# Tuning a minibinder against a DUF2202 domain-containing protein

The starting design is an 87-residue helical minibinder that lays its first helix across a helical face of the target, a DUF2202 domain-containing protein from a Bacteroidota bacterium.

Target: MKQMIITAFTIAFLFSGCSEAQATGPSPDEMSGNGMDQELFLEKLATLDQEPLTAYVEEGLVFMREEEKLARDIYTAFAAKYNARVFKNITRSEQRHMDALKVLLDRYGIPDPVGTNAPGVFTDQKLQELYDALLAKGSVSLTEAYAVGKMIEEVDIADLDERSAGLDAGSDVAAVYAQLRRASENHLRAFTRMLGQ

Starting binder: MDDDDEDEEGLSPEELEELRRRRRNRSSLRILLRFFKLMLKDDPKGNSAAILELMKKMFKNRGISEEKQEKLKREVFRSLREDEDDD

Modelled complex:
């Protein structure tokens, strides 16, 4: 019997079909935005009304798309370098975050800044330089890689909080940012635990 | 944030693109400064010179003046002091 417990309000009404704790993989906290929950989330997102975006919100979606890519690409590199499960699991979560932001970009007809860029290649030049610096820092040791992960999630949470301010709580953008924020809290806890803190 | 939402009405395509470029630059600079603040807190004794050198390189590569760089450094250090004082 598999048991998967979803603690978010929306997730609490939906079981992902795994009711047992056996080989289910990570806990609901670690699986925030998992594939089954993701499909239902995106389906519900499509039912929300679209309101015209301010320029600030539109720019925020473009920037967040690459900010999440920064996390995904860093964690992909560390997963390969250190063969650490935490990076593999969180990389999948970051991909789901990027996908949710892509859905919003498409809903509002906003060009995707990722385009055809490969992993580690960014349109925003400051994000490109930050990727290079964080990759170098985390390549020193596994402990430094966990510290980089902790920093990335701390920055992401702060940015999500700032960009969520003033949004209509029922909007599609607010819903996506709330999902991303919850997942980033889980990632932050995971990296903090790996650091023995 | 309020300022970020102003003044797209009546702008030419060229003025719009410049405004949007400035918004993008502000967003990336905010994120960069947040990372530098955290890097300085993480190991202020062991990494301070290296972090400051990385900051200088990234700012120079983006054409940020030395005067603005010093202003931004002061803002980062002020923020670190406020956090230590347990705001």
């Amino acid at each position: 019997m598999k048991q998967m417990i979803i603690t978010a309000f929306t997730i609490a009404f939906l079981f992902s079909g795994c009711s047992e704790a056996q080989a289910t993989g990570p806990s609901p906290d670690e699986m925030s935005g998992n594939g089954m929950d993701q499909e239902l989330f995106l389906e519900k997102l499509a039912t929300l009304d679209q309101e015209p975006l301010t320029a600030y919100v539109e720019e925020g979606l473009v920037f967040m798309r690459e900010e999440e890519k920064l996390a995904r690409d860093i964690y992909t590199a560390f997963a390969a370098k250190y063969n650490a499960r935490v990076f593999k699991n969180i990389t999948r979560s970051e991909q789901r975050h990027m996908d949710a932001l892509k859905v919003l970009l498409d809903r509002y007809g906003i060009p995707d800044p990722v385009g055809t860029n490969a992993p580690g290649v960014f349109t925003d030049q400051k994000l490109q330089e930050l990727y290079d610096a964080l990759l170098a820092k985390g390549s020193v040791s596994l402990t430094e890689a966990y510290a980089v992960g902790k920093m990335i999630e701390e920055v992401d949470i702060a940015d999500l909080d700032e960009r969520s301010a003033g949004l209509d709580a029922g909007s599609d953008v607010a819903a996506v940012y709330a999902q991303l924020r919850r997942a980033s809290e889980n990632h932050l806890r995971a990296f903090t635990r790996m650091l023995g803190q | 944030m309020d300022d970020d939402d102003e003044d797209e009405e009546g702008l030419s395509p060229e003025e719009l693109e410049e405004l949007r470029r400035r918004r993008r630059n502000r967003s990336s600079l905010r994120i960069l400064l947040r990372f530098f603040k955290l890097m300085l807190k993480d190991d202020p004794k062991g990494n301070s010179a290296a972090i400051l050198e990385l900051m200088k390189k990234m700012f120079k590569n983006r054409g940020i003046s030395e005067e603005k760089q010093e202003k931004l450094k002061r803002e980062v250090f002020r923020s670190l002091r406020e956090d230590e004082d347990d705001d």

On helix 1, binder Ile31, Leu32, Phe35, Leu38 and Met39 cover a hydrophobic patch formed by target Phe63, Leu130, Leu134, Met151, Ile152 and Val155. Along one edge, binder Arg30 and Arg34 pair with the target's acidic side chains, Glu162 and Asp159. Binder Asp42 sits in the loop just past that helix, while helix 2 leans on the target from Lys126 to Ala133.

All structures here are modelled, and the effect of each change is inferred from a computed assessment of the interface rather than measured. Each variant is built on the current lead and compared with it.

## Asn61Arg

Binder Asn61, on helix 2, only grazes target Glu129. With arginine there, predicted affinity is essentially unchanged.

The longer side chain forms a salt bridge with Glu129, but binder Leu54 and Met58 lose their packing on target Ala133 and Leu130. The gain and losses may cancel, and the starting design remains the current lead.

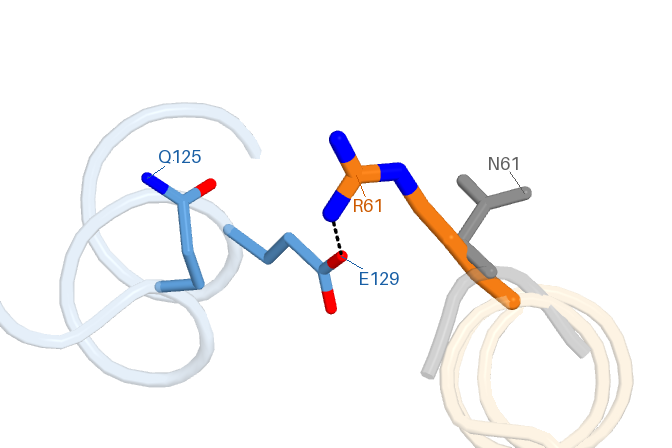
Asn61Arg beside target Gln125 and Glu129, with the old side chain in gray, the new one in orange and target residues in blue. Throughout, dashed lines are the polar contacts of just the one model drawn; the text follows the consensus of the predictions, so the two can differ.

## Ile31Lys/Met39Phe

Binder Ile31 rests against target Phe63, Val155 and Asp159, and binder Met39 against target Met151. The pair of changes is computed to be strongly unfavorable.

The model finds no reliable placement for this binder, so there are no new contacts to interpret. Burying a lysine's charge against Phe63 and Val155 could be costly even with Asp159 nearby, though this variant alone cannot separate the changes. Neither is kept.

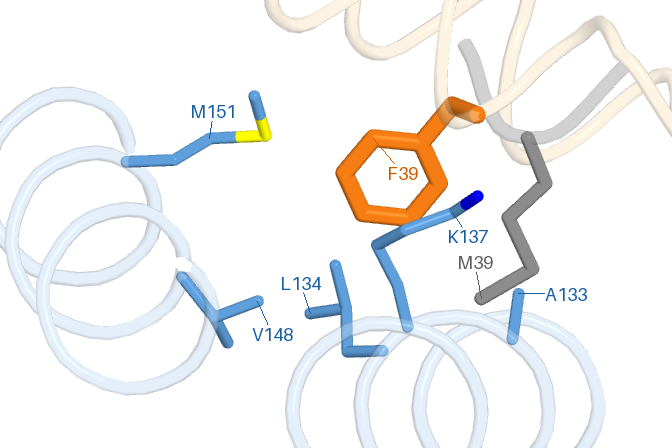
Met39Phe with target Ala133, Leu134, Lys137, Val148 and Met151.

## Met39Phe

Now binder Met39, the neighbor of target Met151, is changed by itself. The variant is predicted to bind about as well as the current lead.

The ring keeps Met151 and reaches target Leu134 and Lys137, while binder Met58 comes off target Leu130. The extra bulk seems tolerated but unrewarded, and it is not adopted. This points to Ile31Lys, alone or in combination, as the trouble in the previous variant.

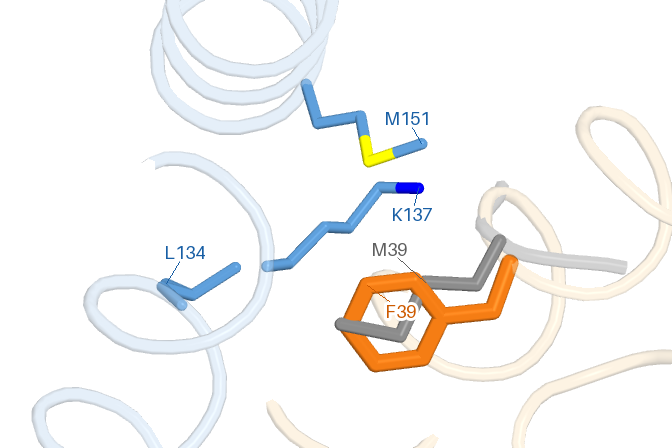
Met39Phe with target Leu134, Lys137 and Met151.

## Arg23Leu/Asp42Met

Binder Arg23 lightly brushes target Ala55 and Glu59. Binder Asp42 forms a salt bridge with target Lys137 and touches Met151, but also lies near the like charge of Glu144. Predicted affinity falls sharply when both are replaced.

No dependable binding pose emerges. Both changes put a greasy side chain near charged target residues, which may leave those charges poorly compensated, but the blame cannot be divided. The current lead stands.

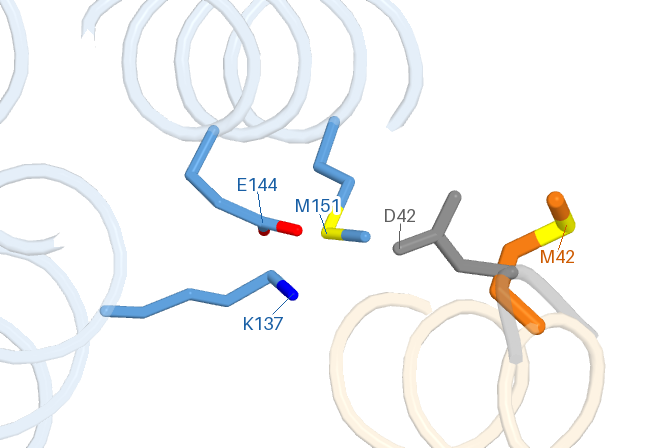
Asp42Met near target Lys137, Glu144 and Met151, with the variant laid onto the earlier design's pose.

## Phe35Tyr

Binder Phe35 occupies the middle of the hydrophobic patch, among target Leu130, Leu134, Met151, Ile152 and Val155. The tyrosine variant is predicted to bind better and becomes the current lead.

Tyr35 touches the same residues, while binder Asp42 and Met58 lose contact with target Met151 and Leu130, respectively. The slightly longer side chain may fill the site more fully, but no new hydrogen bond appears, and the contacts do not really explain the gain.

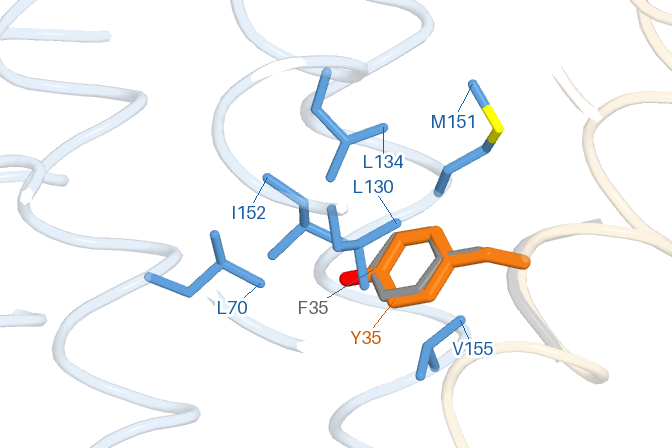
Phe35Tyr among target Leu70, Leu130, Leu134, Met151, Ile152 and Val155.

## Glu84Ser

Binder Glu84, on helix 3, has no lasting contact with the target. Serine leaves predicted affinity about where it was.

It finds no steady partner either, so this charge probably matters little to the interface. The change is not kept.

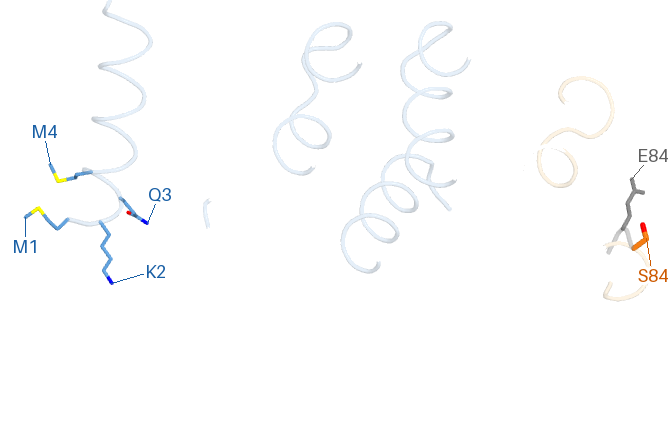
Glu84Ser with target Met1, Lys2, Gln3 and Met4.

## Arg21Lys

Binder Arg21 belongs to helix 1 but does not consistently touch the target. This change is computed to be neutral.

Lysine preserves the positive charge and likewise stays clear of the interface, so little difference would be expected. Arg21 stays.

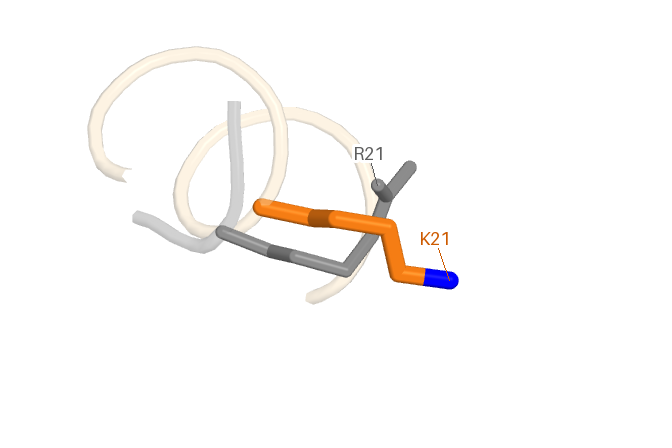
Arg21Lys, with no target residue close enough to be drawn.

## Gly46Asn

Binder Gly46 lies in the loop after helix 1, without a stable target contact. Predicted affinity holds level with asparagine.

Asn46 also stays off the target, and a distant contact between binder Glu8 and target Ala55 disappears. The loop apparently accepts a side chain in this background, but the current lead keeps its glycine.

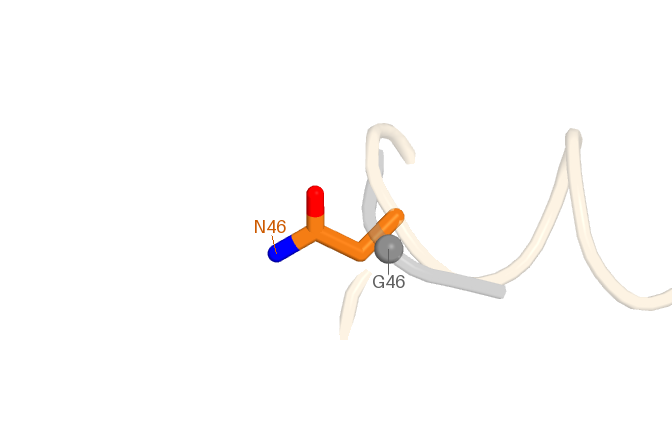
Gly46Asn, with no target residue near enough to show.

## Arg24Ser/Ile31Thr

Binder Arg24 just skims target Glu59, while binder Ile31 sits against target Phe63, Val155 and Asp159. Together, the changes make no clear difference to predicted binding.

Ser24 has only glancing contact with target Glu59 and Asp124. Thr31 gives up Val155 but keeps Phe63 and hydrogen-bonds to Asp159. Threonine is branched like isoleucine and uncharged, so it may suit this border between greasy and acidic surface, trading some packing for a polar bond. The pair is not carried forward.

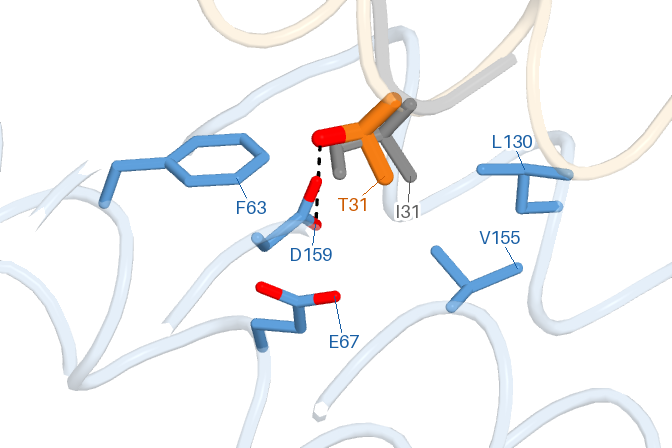
Ile31Thr with target Phe63, Glu67, Leu130, Val155 and Asp159.

## Glu84Asp

Binder Glu84, which has no steady target partner, is shortened with its charge intact. Again, predicted affinity hardly moves.

Asp84 makes no persistent contact, which agrees with the serine result and suggests this position contributes little. The current lead is unchanged.

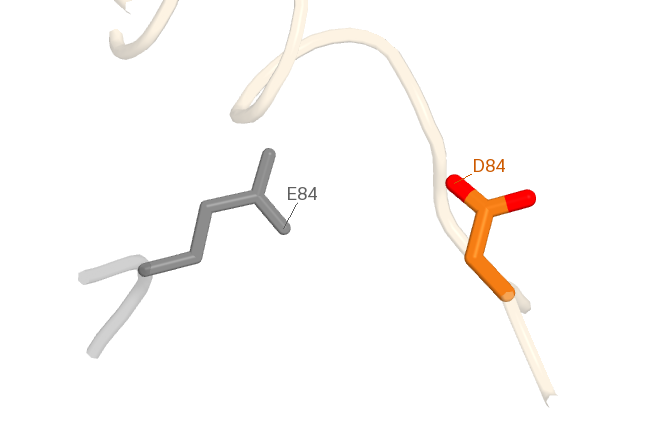
Glu84Asp, with the old binder laid onto the new pose and no target residue close enough to be drawn.

## Arg20Gly/Arg24Ser

Binder Arg20 has no regular contact with the target, and binder Arg24, a turn further along, only skims target Glu59. Predicted affinity rises, and this variant takes over as the current lead.

The binder shifts its pose. Gly20 comes within light contact of target Ala55 and Tyr56, and Ser24 nestles against Tyr56 and Glu59 while hydrogen-bonding to Arg163. Binder Arg21 now reaches target Glu59, and binder Arg23 lies against target Tyr56. Binder Ser27 moves its hydrogen bond from target Glu59 to Tyr56 and leaves Phe63, and binder Glu8 comes off target Ala55.

Removing two long, charged side chains plausibly lets this stretch of helix settle closer. The credit belongs to the pair, since neither change is tested alone and Arg24Ser brings no net predicted gain alongside Ile31Thr.

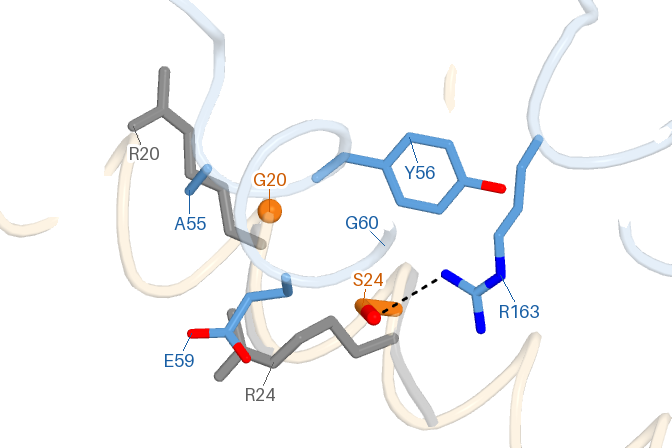
Arg20Gly/Arg24Ser near target Ala55, Tyr56, Glu59, Gly60 and Arg163, with the old binder laid onto the new pose.

## Arg23Ile

In the current lead, binder Arg23 lies against the ring of target Tyr56. With isoleucine, the binder is predicted to bind far worse.

The pose moves again, and Ile23 touches target Glu59 instead. Binder Ser24 loses its hydrogen bond to target Arg163, binder Ser27 switches from target Tyr56 to Arg163, and binder Arg21 leaves target Glu59. New packing by binder Arg34 and Leu54 apparently does not compensate.

Arginine's flat, charged tip suits an aromatic ring beside an acidic residue, and a short hydrophobic side chain probably cannot stand in for it. That would also fit the Arg23Leu/Asp42Met result, though it does not settle that case. Arg23 is retained.

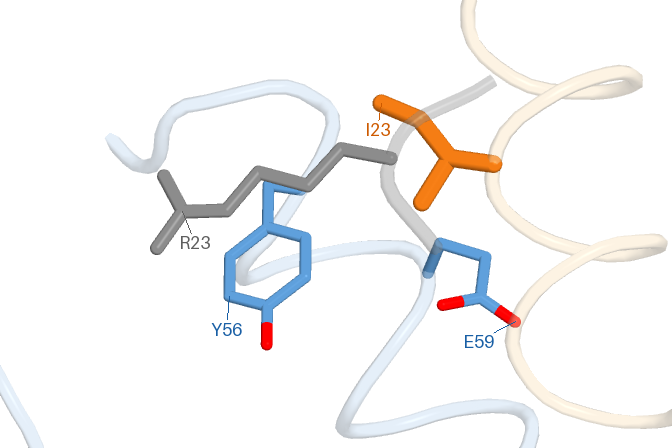
Arg23Ile with target Tyr56 and Glu59.

## Glu17Asp

Binder Glu17, early in helix 1, makes faint contact with target Ala55. The change is computed to be neither favorable nor unfavorable.

Asp17 sits more snugly against Ala55, but such a small peripheral contact probably adds little. It is not adopted.

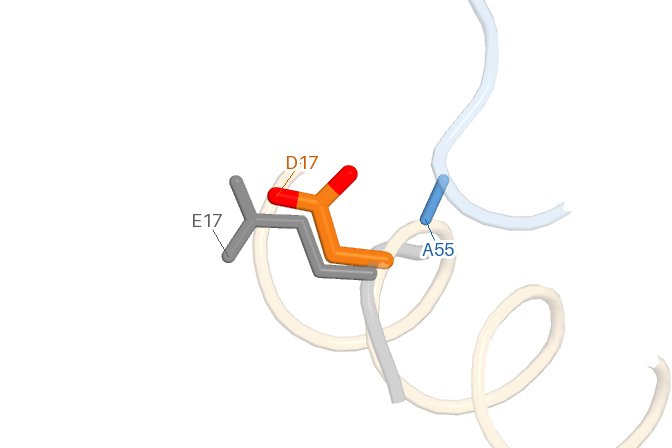
Glu17Asp beside target Ala55.

## Asp42His

Binder Asp42 lies by target Met151, attracted to Lys137 but close to the negative charge of Glu144. Histidine is computed to be favorable, giving a new current lead.

His42 hydrogen-bonds to Glu144, keeps a link to Lys137 through a backbone hydrogen bond, and rests on target Ala147 and Met151. Binder Arg34 also gains packing on target Val155. The likely benefit is that a repulsion becomes a hydrogen bond while the ring covers nonpolar surface. Methionine, tried earlier together with Arg23Leu, offers no comparable donor for Glu144.

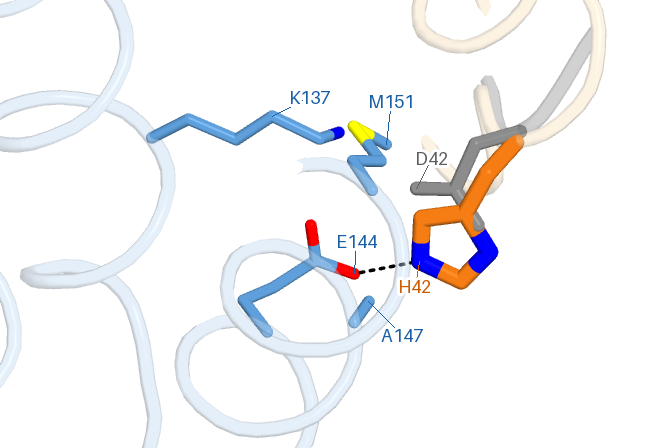
Asp42His with target Lys137, Glu144, Ala147 and Met151.

## Met39Phe/Gly46Asn

Binder Met39 now contacts target Leu134, and binder Gly46 remains away from the target. Combining these changes makes predicted affinity fall steeply, although each was neutral alone in an earlier background.

Phe39 spreads over target Ala133, Leu134, Lys137 and Met151, while Asn46 finds no partner. Binder His42 loses its backbone hydrogen bond to target Lys137, binder Arg34 comes off target Val155, and binder Asn61 loses a hydrogen bond to target Glu129. The larger ring may crowd His42, or the loop may now need glycine's flexibility. The variant cannot distinguish these explanations, and both changes are dropped.

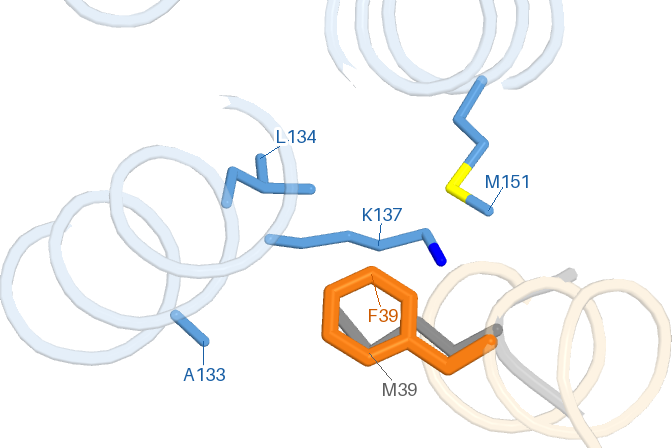
Met39Phe with target Ala133, Leu134, Lys137 and Met151.

## The final design

The best design overall carries Arg20Gly/Arg24Ser/Phe35Tyr/Asp42His. It is predicted to bind far better than the starting design, and its interface is modelled with confidence.

Final binder: MDDDDEDEEGLSPEELEELGRRRSNRSSLRILLRYFKLMLKHDPKGNSAAILELMKKMFKNRGISEEKQEKLKREVFRSLREDEDDD

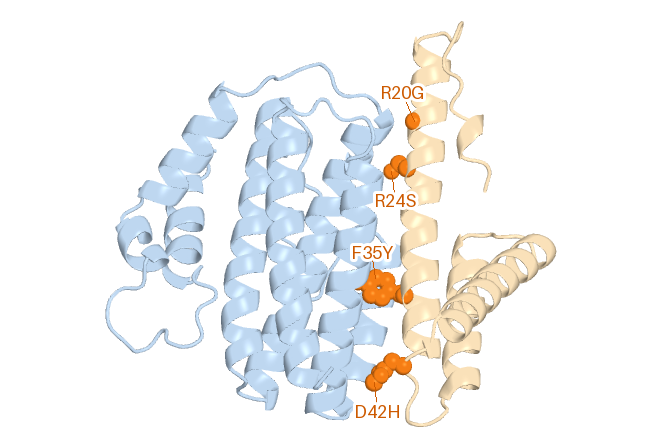
The final complex, with the target in pale blue, the binder in pale orange and the side chains that differ from the start as orange spheres.

## What this target wants from a binder

The predictions favor a helix with a hydrophobic center and well-matched polar ends. Binder position 35 anchors it among target Leu130, Leu134, Met151, Ile152 and Val155, with tyrosine preferred to phenylalanine. Binder Ile31, Leu32, Leu38 and Met39 complete that core. Threonine at 31 appears tolerable, at least alongside Ser24.

Near target Tyr56, Glu59 and Arg163, the predictions favor small residues at binder positions 20 and 24 together, with arginine kept at 23. At the other end, they favor histidine at 42, which can both hydrogen-bond to target Glu144 and cover Ala147 and Met151. Binder Arg30 pairs with target Glu162, and binder Met58, Asn61 and Arg62 support the edge around target Lys126 and Glu129, though the preferences at most of these positions are untested.

The modelled results argue against an aliphatic side chain at binder position 23, probably against lysine at 31, and against adding Phe39 and Asn46 together to the final design. The changes tried at peripheral positions 17, 21 and 84 bring no predicted benefit. Extra contacts are no guarantee of a predicted gain, and changes that look neutral separately need checking again when combined or moved to a new background.